# Side-chain replacements in a minibinder against a molybdopterin-binding protein

The target was a molybdopterin-binding protein from Coriobacteriia, possibly a single domain of it. The site comprised several strands, neighbouring loops and the N-terminal segment. No binding was measured, and every structure and outcome described here was computed.

Target sequence: MIPPVQGAAGQVLHLKGTAYDFGHRIAAIQFSLDEGEHWTTRPTEGTSDYQNVVWTLDFTPPRAGTYRMHVRSVNERGEASPQPALVEFDIR

Starting binder, 89 residues: MDKEILKEAREIFKEFIKEAIEEFEIDDSEVYYEFQGIVSEEEGEKLYKKLKKLLEENSKGNFEYTLKMVSVEKGGKALLQAKIMKRKR

The two are predicted to dock like this:
């Protein structure tokens, strides 16, 4: 099991990942800190039907506590990945 | 099944793991890496087994990882999710 990302309030935390959608281009990566109620969209560049997308995100938690971030991909047809990945943070 | 597509997905995941390992070797901080791959259900099971073996071979106590596969209803697809994180000791 992967533990929560450890950090401190005010610390910039670096997240990196890839996304691949078989037979489709990835057009964007979306992030939510509110259980999927609102999504921040980051468009991706230069993708093909079979090329993975590498994404990065710098997250600076403003205060100590537990944070839950959901991450999902969106393909060129506007289809989001069916189950967002969950990233948990323990911030001191 | 489409062998070329399965081969392509495997190469993408191998590159993901390789990049994560290289970053961990030069970075003193914990770095979170995630892979989300949407593949056909048939290919997903085969890819899962090979990717799990690759993750186990490369972790060797220096990494935390997860790998799961979730079937996607109404599509004949599966979602593969992998998470890799190096822990600073």
């Amino acid at each position: 099991m992967i533990p929560p990302v450890q950090g401190a309030a005010g610390q910039v935390l670096h997240l990196k990942g890839t996304a691949y959608d078989f037979g489709h281009r990835i057009a964007a990566i979306q992030f939510s800190l509110d259980e999927g109620e609102h999504w921040t969209t980051r468009p991706t560049e230069g993708t093909s039907d079979y090329q993975n997308v590498v994404w990065t995100l710098d997250f600076t938690p403003p205060r100590a506590g537990t944070y839950r971030m959901h991450v999902r991909s969106v393909n060129e047809r506007g289809e989001a990945s069916p189950q967002p990945a969950l990233v948990e943070f323990d911030i001191r | 099944m489409d062998k070329e597509i399965l081969k392509e997905a495997r190469e993408i995941f191998k590159e993901f793991i390789k990049e994560a390992i290289e970053e961990f070797e030069i970075d003193d901080s914990e770095v979170y890496y995630e892979f989300q791959g949407i593949v056909s259900e048939e290919e997903g099971e085969k890819l899962y087994k090979k990717l799990k073996k690759l993750l186990e071979e490369n972790s060797k106590g220096n990494f935390e990882y997860t790998l799961k596969m979730v079937s996607v209803e109404k599509g004949g697809k599966a979602l593969l999710q992998a998470k890799i994180m190096k822990r600073k000791r």

The binder's first strand paired with the target backbone from Lys16 to Phe22, flanked by its first helix and two further strands. Each design was compared with the parent sequence, the best one up to that point. All replacements were in the binder.

## Glu8Leu and Arg87Tyr

This design was predicted to bind much worse. Helix residue Glu8 had only grazed target Tyr20, Tyr50 and Gln51, and loop residue Arg87 had no stable contact. No reliable pose emerged, and these sparse contacts did not explain the loss.

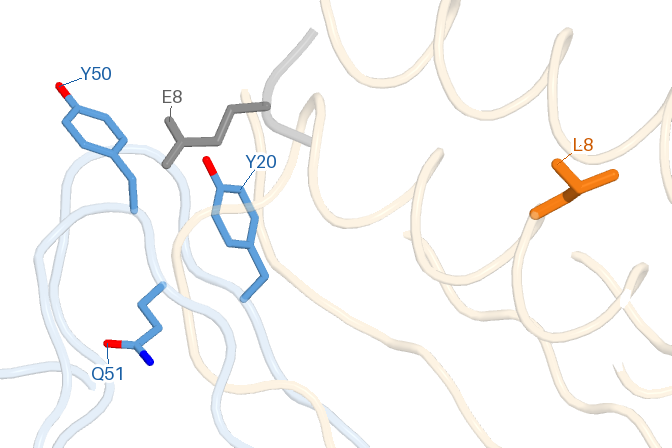
Glu8Leu overlaid on the parent pose near target Tyr20, Tyr50 and Gln51, with the old side chain gray, the new one orange and target residues blue. Here and below, any dashes link polar atoms that lie close in one sampled model; the description keeps to bonds found in a majority of the models.

## Tyr33Asp and Ile38Tyr

The pair underperformed in silico and could not be placed with confidence. On the pairing strand, Tyr33 had rested against target Lys16, and Ile38 against target Asp21 and Ser81. Losing the ring at 33 or adding bulk at 38 may have disturbed the pairing.

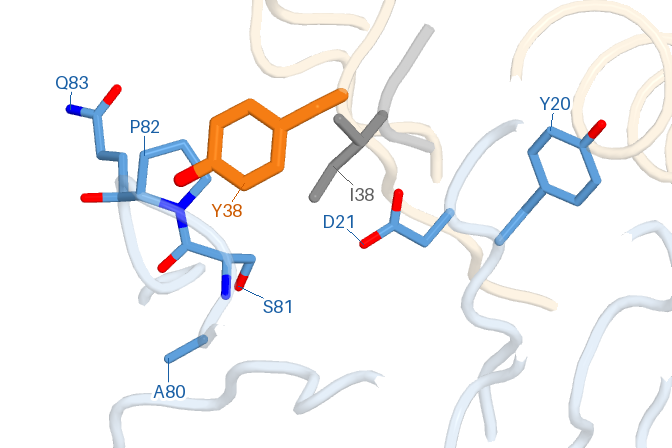
Ile38Tyr overlaid on the parent pose near target Tyr20, Asp21, Ser81 and Pro82.

## Tyr33Phe, Ser40Glu, Glu64Gln and Val72Met

Predicted binding was far worse, with no dependable pose. Tyr33 had contacted target Lys16, while Ser40 brushed target Phe22. On the second strand, Glu64 had met target Ile2 and Pro3, and Val72 target Pro82. The responsible replacement could not be identified.

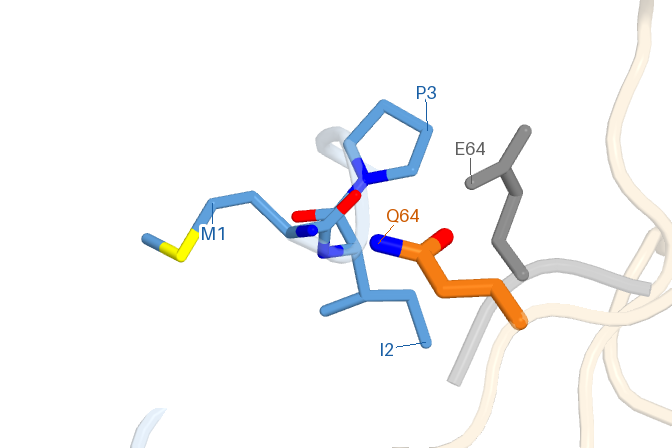
Glu64Gln overlaid on the parent pose beside target Met1, Ile2 and Pro3.

## Thr66Tyr and Lys83Gly

These replacements were predicted to bind worse and left the pose uncertain. Thr66 had lain against target Met1 and Ile2, while Lys83 touched Ile2 and hydrogen-bonded to the target Leu86 backbone. Glycine cannot supply those side-chain contacts and may also have loosened the third strand.

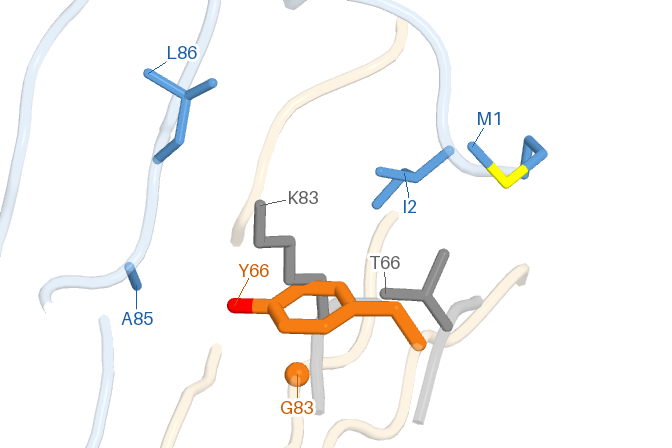
Thr66Tyr and Lys83Gly overlaid on the parent pose near target Met1, Ile2, Ala85 and Leu86.

## Glu30Val and Phe35Met

This design outperformed the start in silico and became the parent sequence. Loop residue Glu30 had hardly reached target Gln6, whereas Val30 packed against target His14. On the first strand, Met35 contacted target Thr18 where Phe35 had met Tyr20, and binder Ala9 and Phe13 now covered that tyrosine. Added nonpolar packing plausibly contributed.

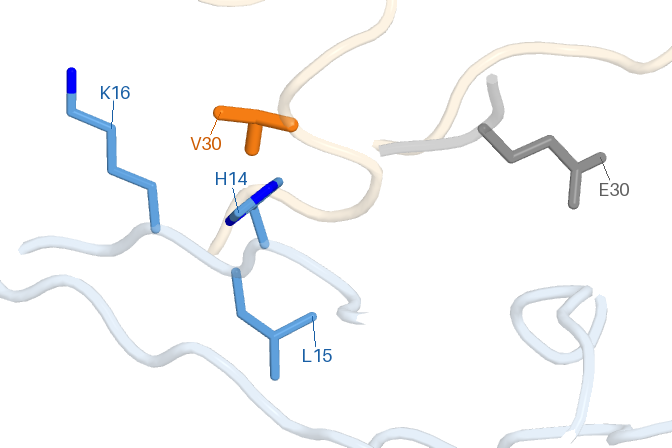
Glu30Val near target His14, Leu15 and Lys16, with the old binder overlaid on the new pose.

## Phe13Tyr and Met35Phe

Predicted binding was essentially unchanged, and the parent sequence was kept. Tyr13 lost the helix contact that Phe13 had made with target Tyr20, while Phe35 met target Thr18 as methionine had. Position 35 therefore appeared to accept either hydrophobic side chain.

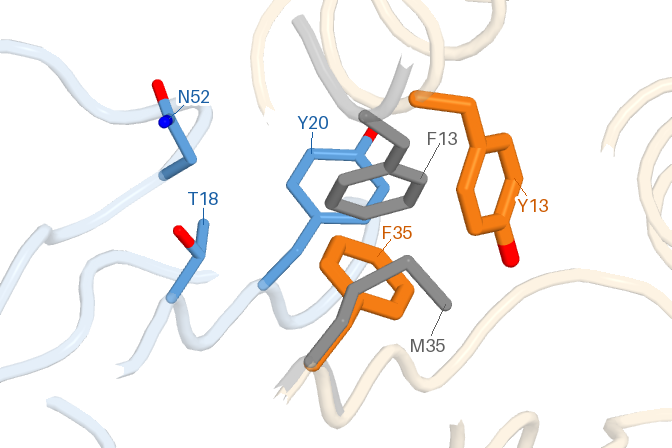
Met35Phe and Phe13Tyr near target Thr18, Tyr20 and Asn52.

## Ile12Arg, Phe16Leu, Tyr32Ala and Gln81Leu

The combination underperformed severely in silico, yielding no trustworthy pose. Ile12 had touched target Asn52, Phe16 had covered target Lys16 to Thr18, and Tyr32 had packed against target Val5, Leu15 and Val87. Gln81 had hydrogen-bonded to the target Gln83 backbone. Shrinking two aromatic residues and removing that bond probably weakened several anchors together.

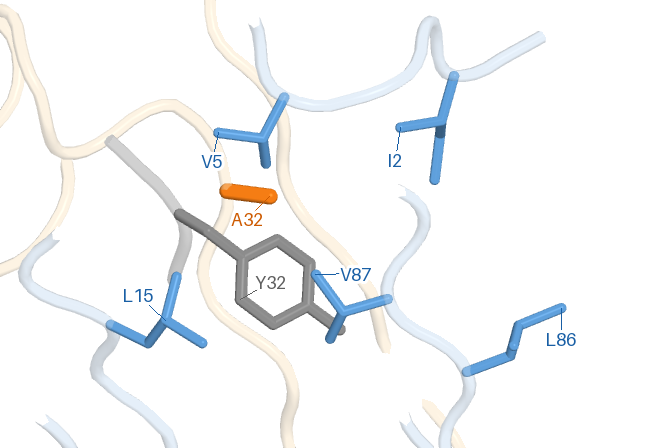
Tyr32Ala near target Val5, Leu15 and Val87.

## Gln36Asn and Lys88Tyr

This pair was predicted to bind much better and was carried forward. Asn36 kept the backbone pairing with target Thr18 and Tyr20, but its shorter amide bonded to target Ser81 instead of the Val71 backbone. Lys88 had made no lasting contact, whereas Tyr88 packed against target Val5 and Gln6 and hydrogen-bonded to the Gln6 backbone. Binder Ile5 and Glu8 also gained bonds to target Asn52. Either replacement could have driven the gain.

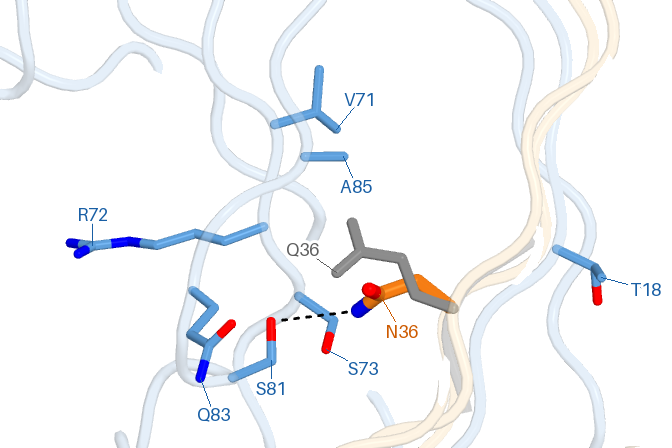
Gln36Asn near target Thr18, Val71, Ser81 and Ala85.

## Ser29Thr and Tyr32Ile

The design fell far below the parent sequence in silico and adopted a different pose. Loop residue Ser29 had hydrogen-bonded to target Gln11, Val12 and His14, bonds that Thr29 lacked. Tyr32 had packed against target Leu15 and Val87, but Ile32 lay against Trp55, Val71 and Ala85, suggesting that the strand had slipped.

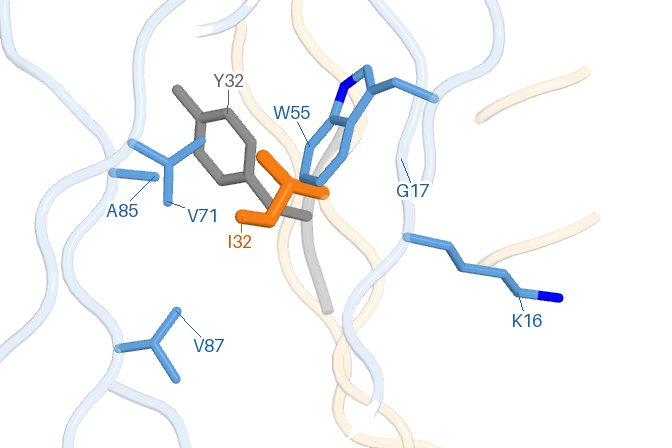
Tyr32Ile near target Trp55, Val71 and Ala85, with the old binder overlaid on the new pose.

## Met35Trp, Ile38Leu, Lys68Arg and Lys74Glu

Much worse binding was predicted. Trp35 met target Tyr20 rather than Thr18, and Leu38 lost the backbone pairing of Ile38 with target Tyr20 and Phe22. Arg68 lacked the lysine's hydrogen bond to target Gln83, and Glu74 forfeited a salt bridge to target Glu79. The end of the pairing strand may have needed the β-branched isoleucine, although this was not isolated.

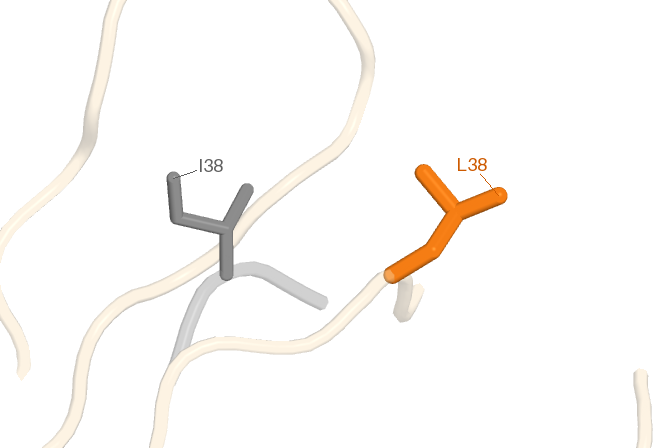
Ile38Leu, with the old binder overlaid on the new pose.

## Asp2Ala and Tyr32Ile

These replacements underperformed by a wide margin in silico, and the pose shifted. Ala2 lost the helix contact of Asp2 with target Phe22. Ile32 again moved toward target Trp55 and Val71, while binder Val30 paired with target Lys16, consistent with a two-residue slip.

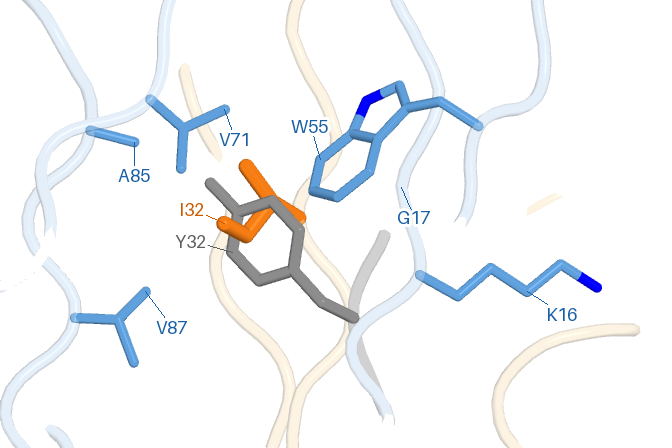
Tyr32Ile near target Lys16, Trp55 and Val71, with the old binder overlaid on the new pose.

## Leu6Tyr and Ser29Thr

The design was predicted to bind worse. Leu6 had packed against target Phe22, but the larger Tyr6 held no contact. Thr29 again lacked the serine's hydrogen bonds and only skimmed target His14, perhaps because its extra methyl group hindered the loop's approach.

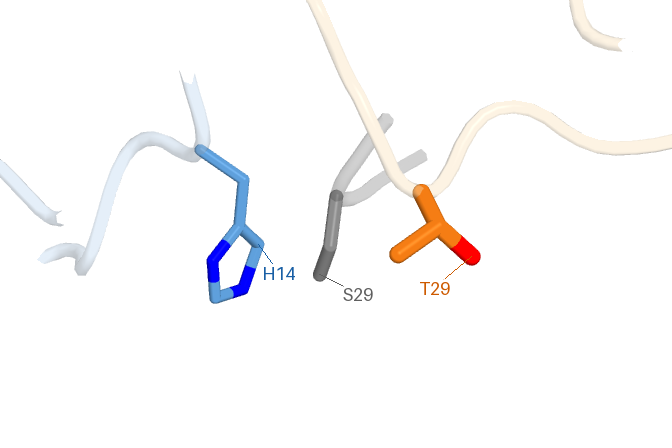
Ser29Thr beside target His14, with the old binder overlaid on the new pose.

## Lys68Arg and Leu80Met

In silico, this conservative pair underperformed. Arg68 once more failed to reproduce the lysine's bond to target Gln83, and Met80 lost a marginal third-strand contact with target Tyr20. The helix bonds to target Asn52 also disappeared, so the cause may not have been local.

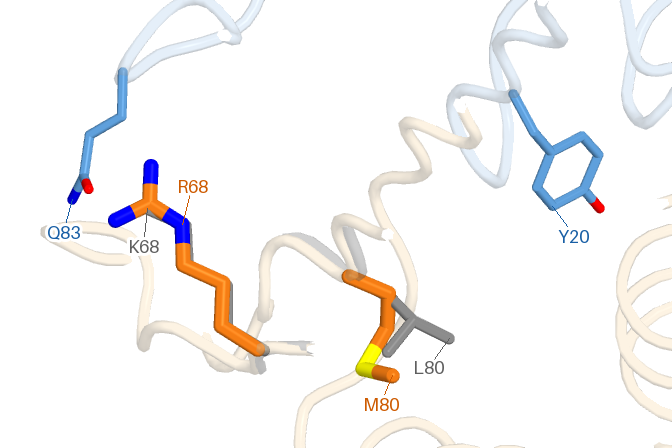
Lys68Arg and Leu80Met near target Tyr20 and Gln83.

## Met1Gly and Lys83Tyr

Predicted binding was markedly worse, with a displaced pose. Gly1 gave up the packing of binder Met1 against target Tyr50. Tyr83 still touched target Ile2 but lost Ala85 and the Leu86 backbone bond. As with glycine earlier, the result suggested that this position benefited from lysine's long, flexible hydrogen-bond donor.

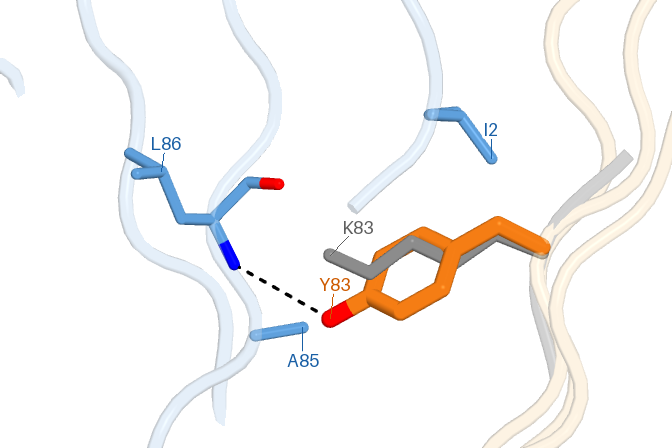
Lys83Tyr near target Ile2, Ala85 and Leu86.

## Met1Tyr and Ser29His

This design also underperformed heavily in silico. Tyr1 did not retain the contact with target Tyr50, and His29 made only glancing contact with target His14, without the serine's bonds. Both larger residues tried at 29 thus lost those bonds, though always alongside another replacement.

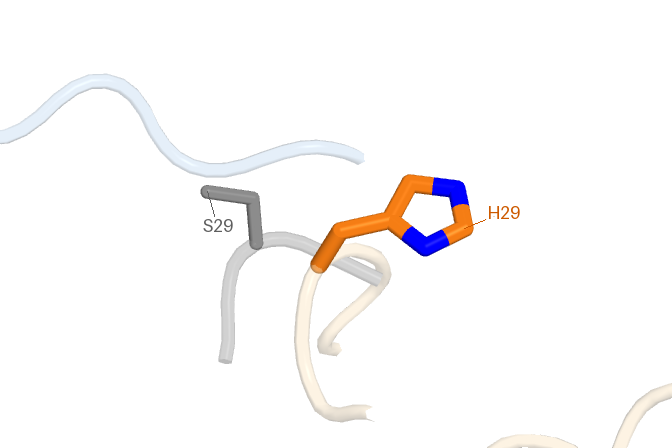
Ser29His, with the old binder overlaid on the new pose.

## Ile12Gln, Asp28Asn, Tyr32Ile and Glu34Leu

This design was predicted to bind better and became the parent sequence. Gln12 traded the isoleucine's packing against target Thr18 and Val54 for a hydrogen bond to the target Asn52 backbone, while Asn28 lost the aspartate's bonds to target Gln11. Ile32 this time kept the tyrosine's contacts with target Leu15 and Val87.

Leu34 preserved the backbone pairing and extended the glutamate's contact with target Trp55 to Val71 and Val87. Leucine probably suited this hydrophobic patch better than a carboxylate, and by filling it may have kept Ile32 in register. No design tested that separately.

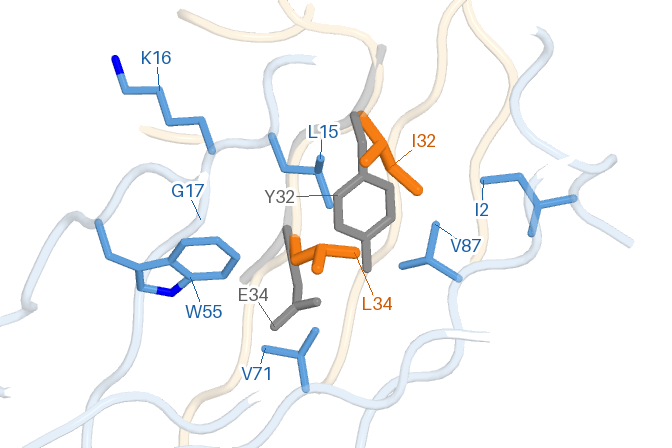
Glu34Leu and Tyr32Ile near target Leu15, Trp55, Val71 and Val87.

## Gln12Ile and Ile38Tyr

The pair was predicted to bind far worse. Ile12 still touched target Asn52 but could not form the glutamine's side-chain hydrogen bond. Tyr38 retained the strand pairing and target Asp21 contact, but met Pro82 instead of Ser81. The lost bond, the bulkier ring or both may have been responsible.

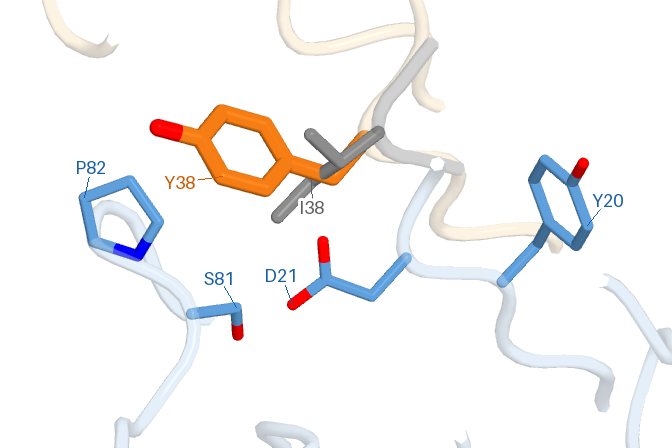
Ile38Tyr near target Tyr20, Asp21, Ser81 and Pro82.

## Glu8Lys and Glu19Arg

These charge reversals underperformed in silico. Neither helix position held a stable target contact before or after, so the contacts offered no explanation.

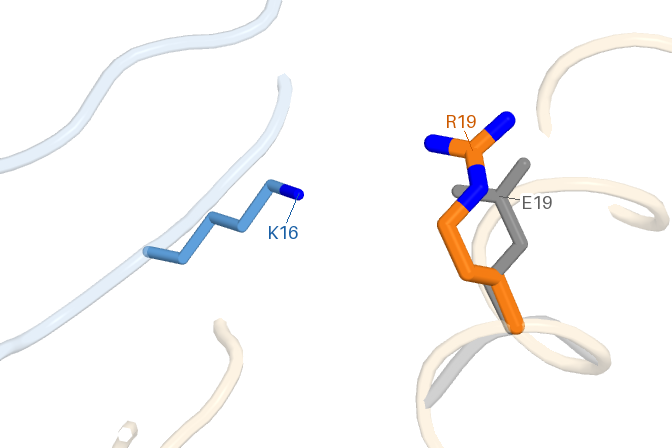
Glu19Arg near target Lys16.

## The final design and the target's preferences

The best design carried Ile12Gln, Asp28Asn, Glu30Val, Tyr32Ile, Glu34Leu, Phe35Met, Gln36Asn and Lys88Tyr. It was predicted to bind far better than the start, with a confidently modelled interface.

Final sequence: MDKEILKEAREQFKEFIKEAIEEFEIDNSVVIYLMNGIVSEEEGEKLYKKLKKLLEENSKGNFEYTLKMVSVEKGGKALLQAKIMKRYR

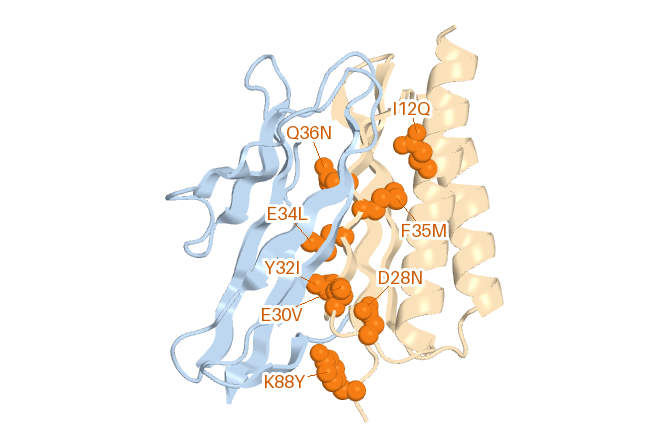
The final complex, with the target pale blue, the binder pale orange and side chains that differ from the start as orange spheres.

The predictions favored a binder strand paired with target Lys16 to Phe22 through positions 32, 34, 36 and 38. Aliphatic residues at 32 and 34 together covered target Leu15, Trp55, Val71 and Val87, while Asn36 and Ile38 met target Ser81. Nonpolar helix residues, notably Leu6, Phe13 and Phe16, covered target Thr18, Tyr20 and Phe22. Around this core, the models favored Val30 and Tyr88 for packing, and Gln12, Lys68 and Lys83 for hydrogen bonds to target Asn52, Gln83 and Leu86, respectively.

The predictions disfavored designs with larger residues at 29, leucine or tyrosine at 38, arginine at 68, loss of Lys83, or Ile32 while 34 remained glutamate. Because replacements were always made in groups, these preferences remained inferences about individual positions.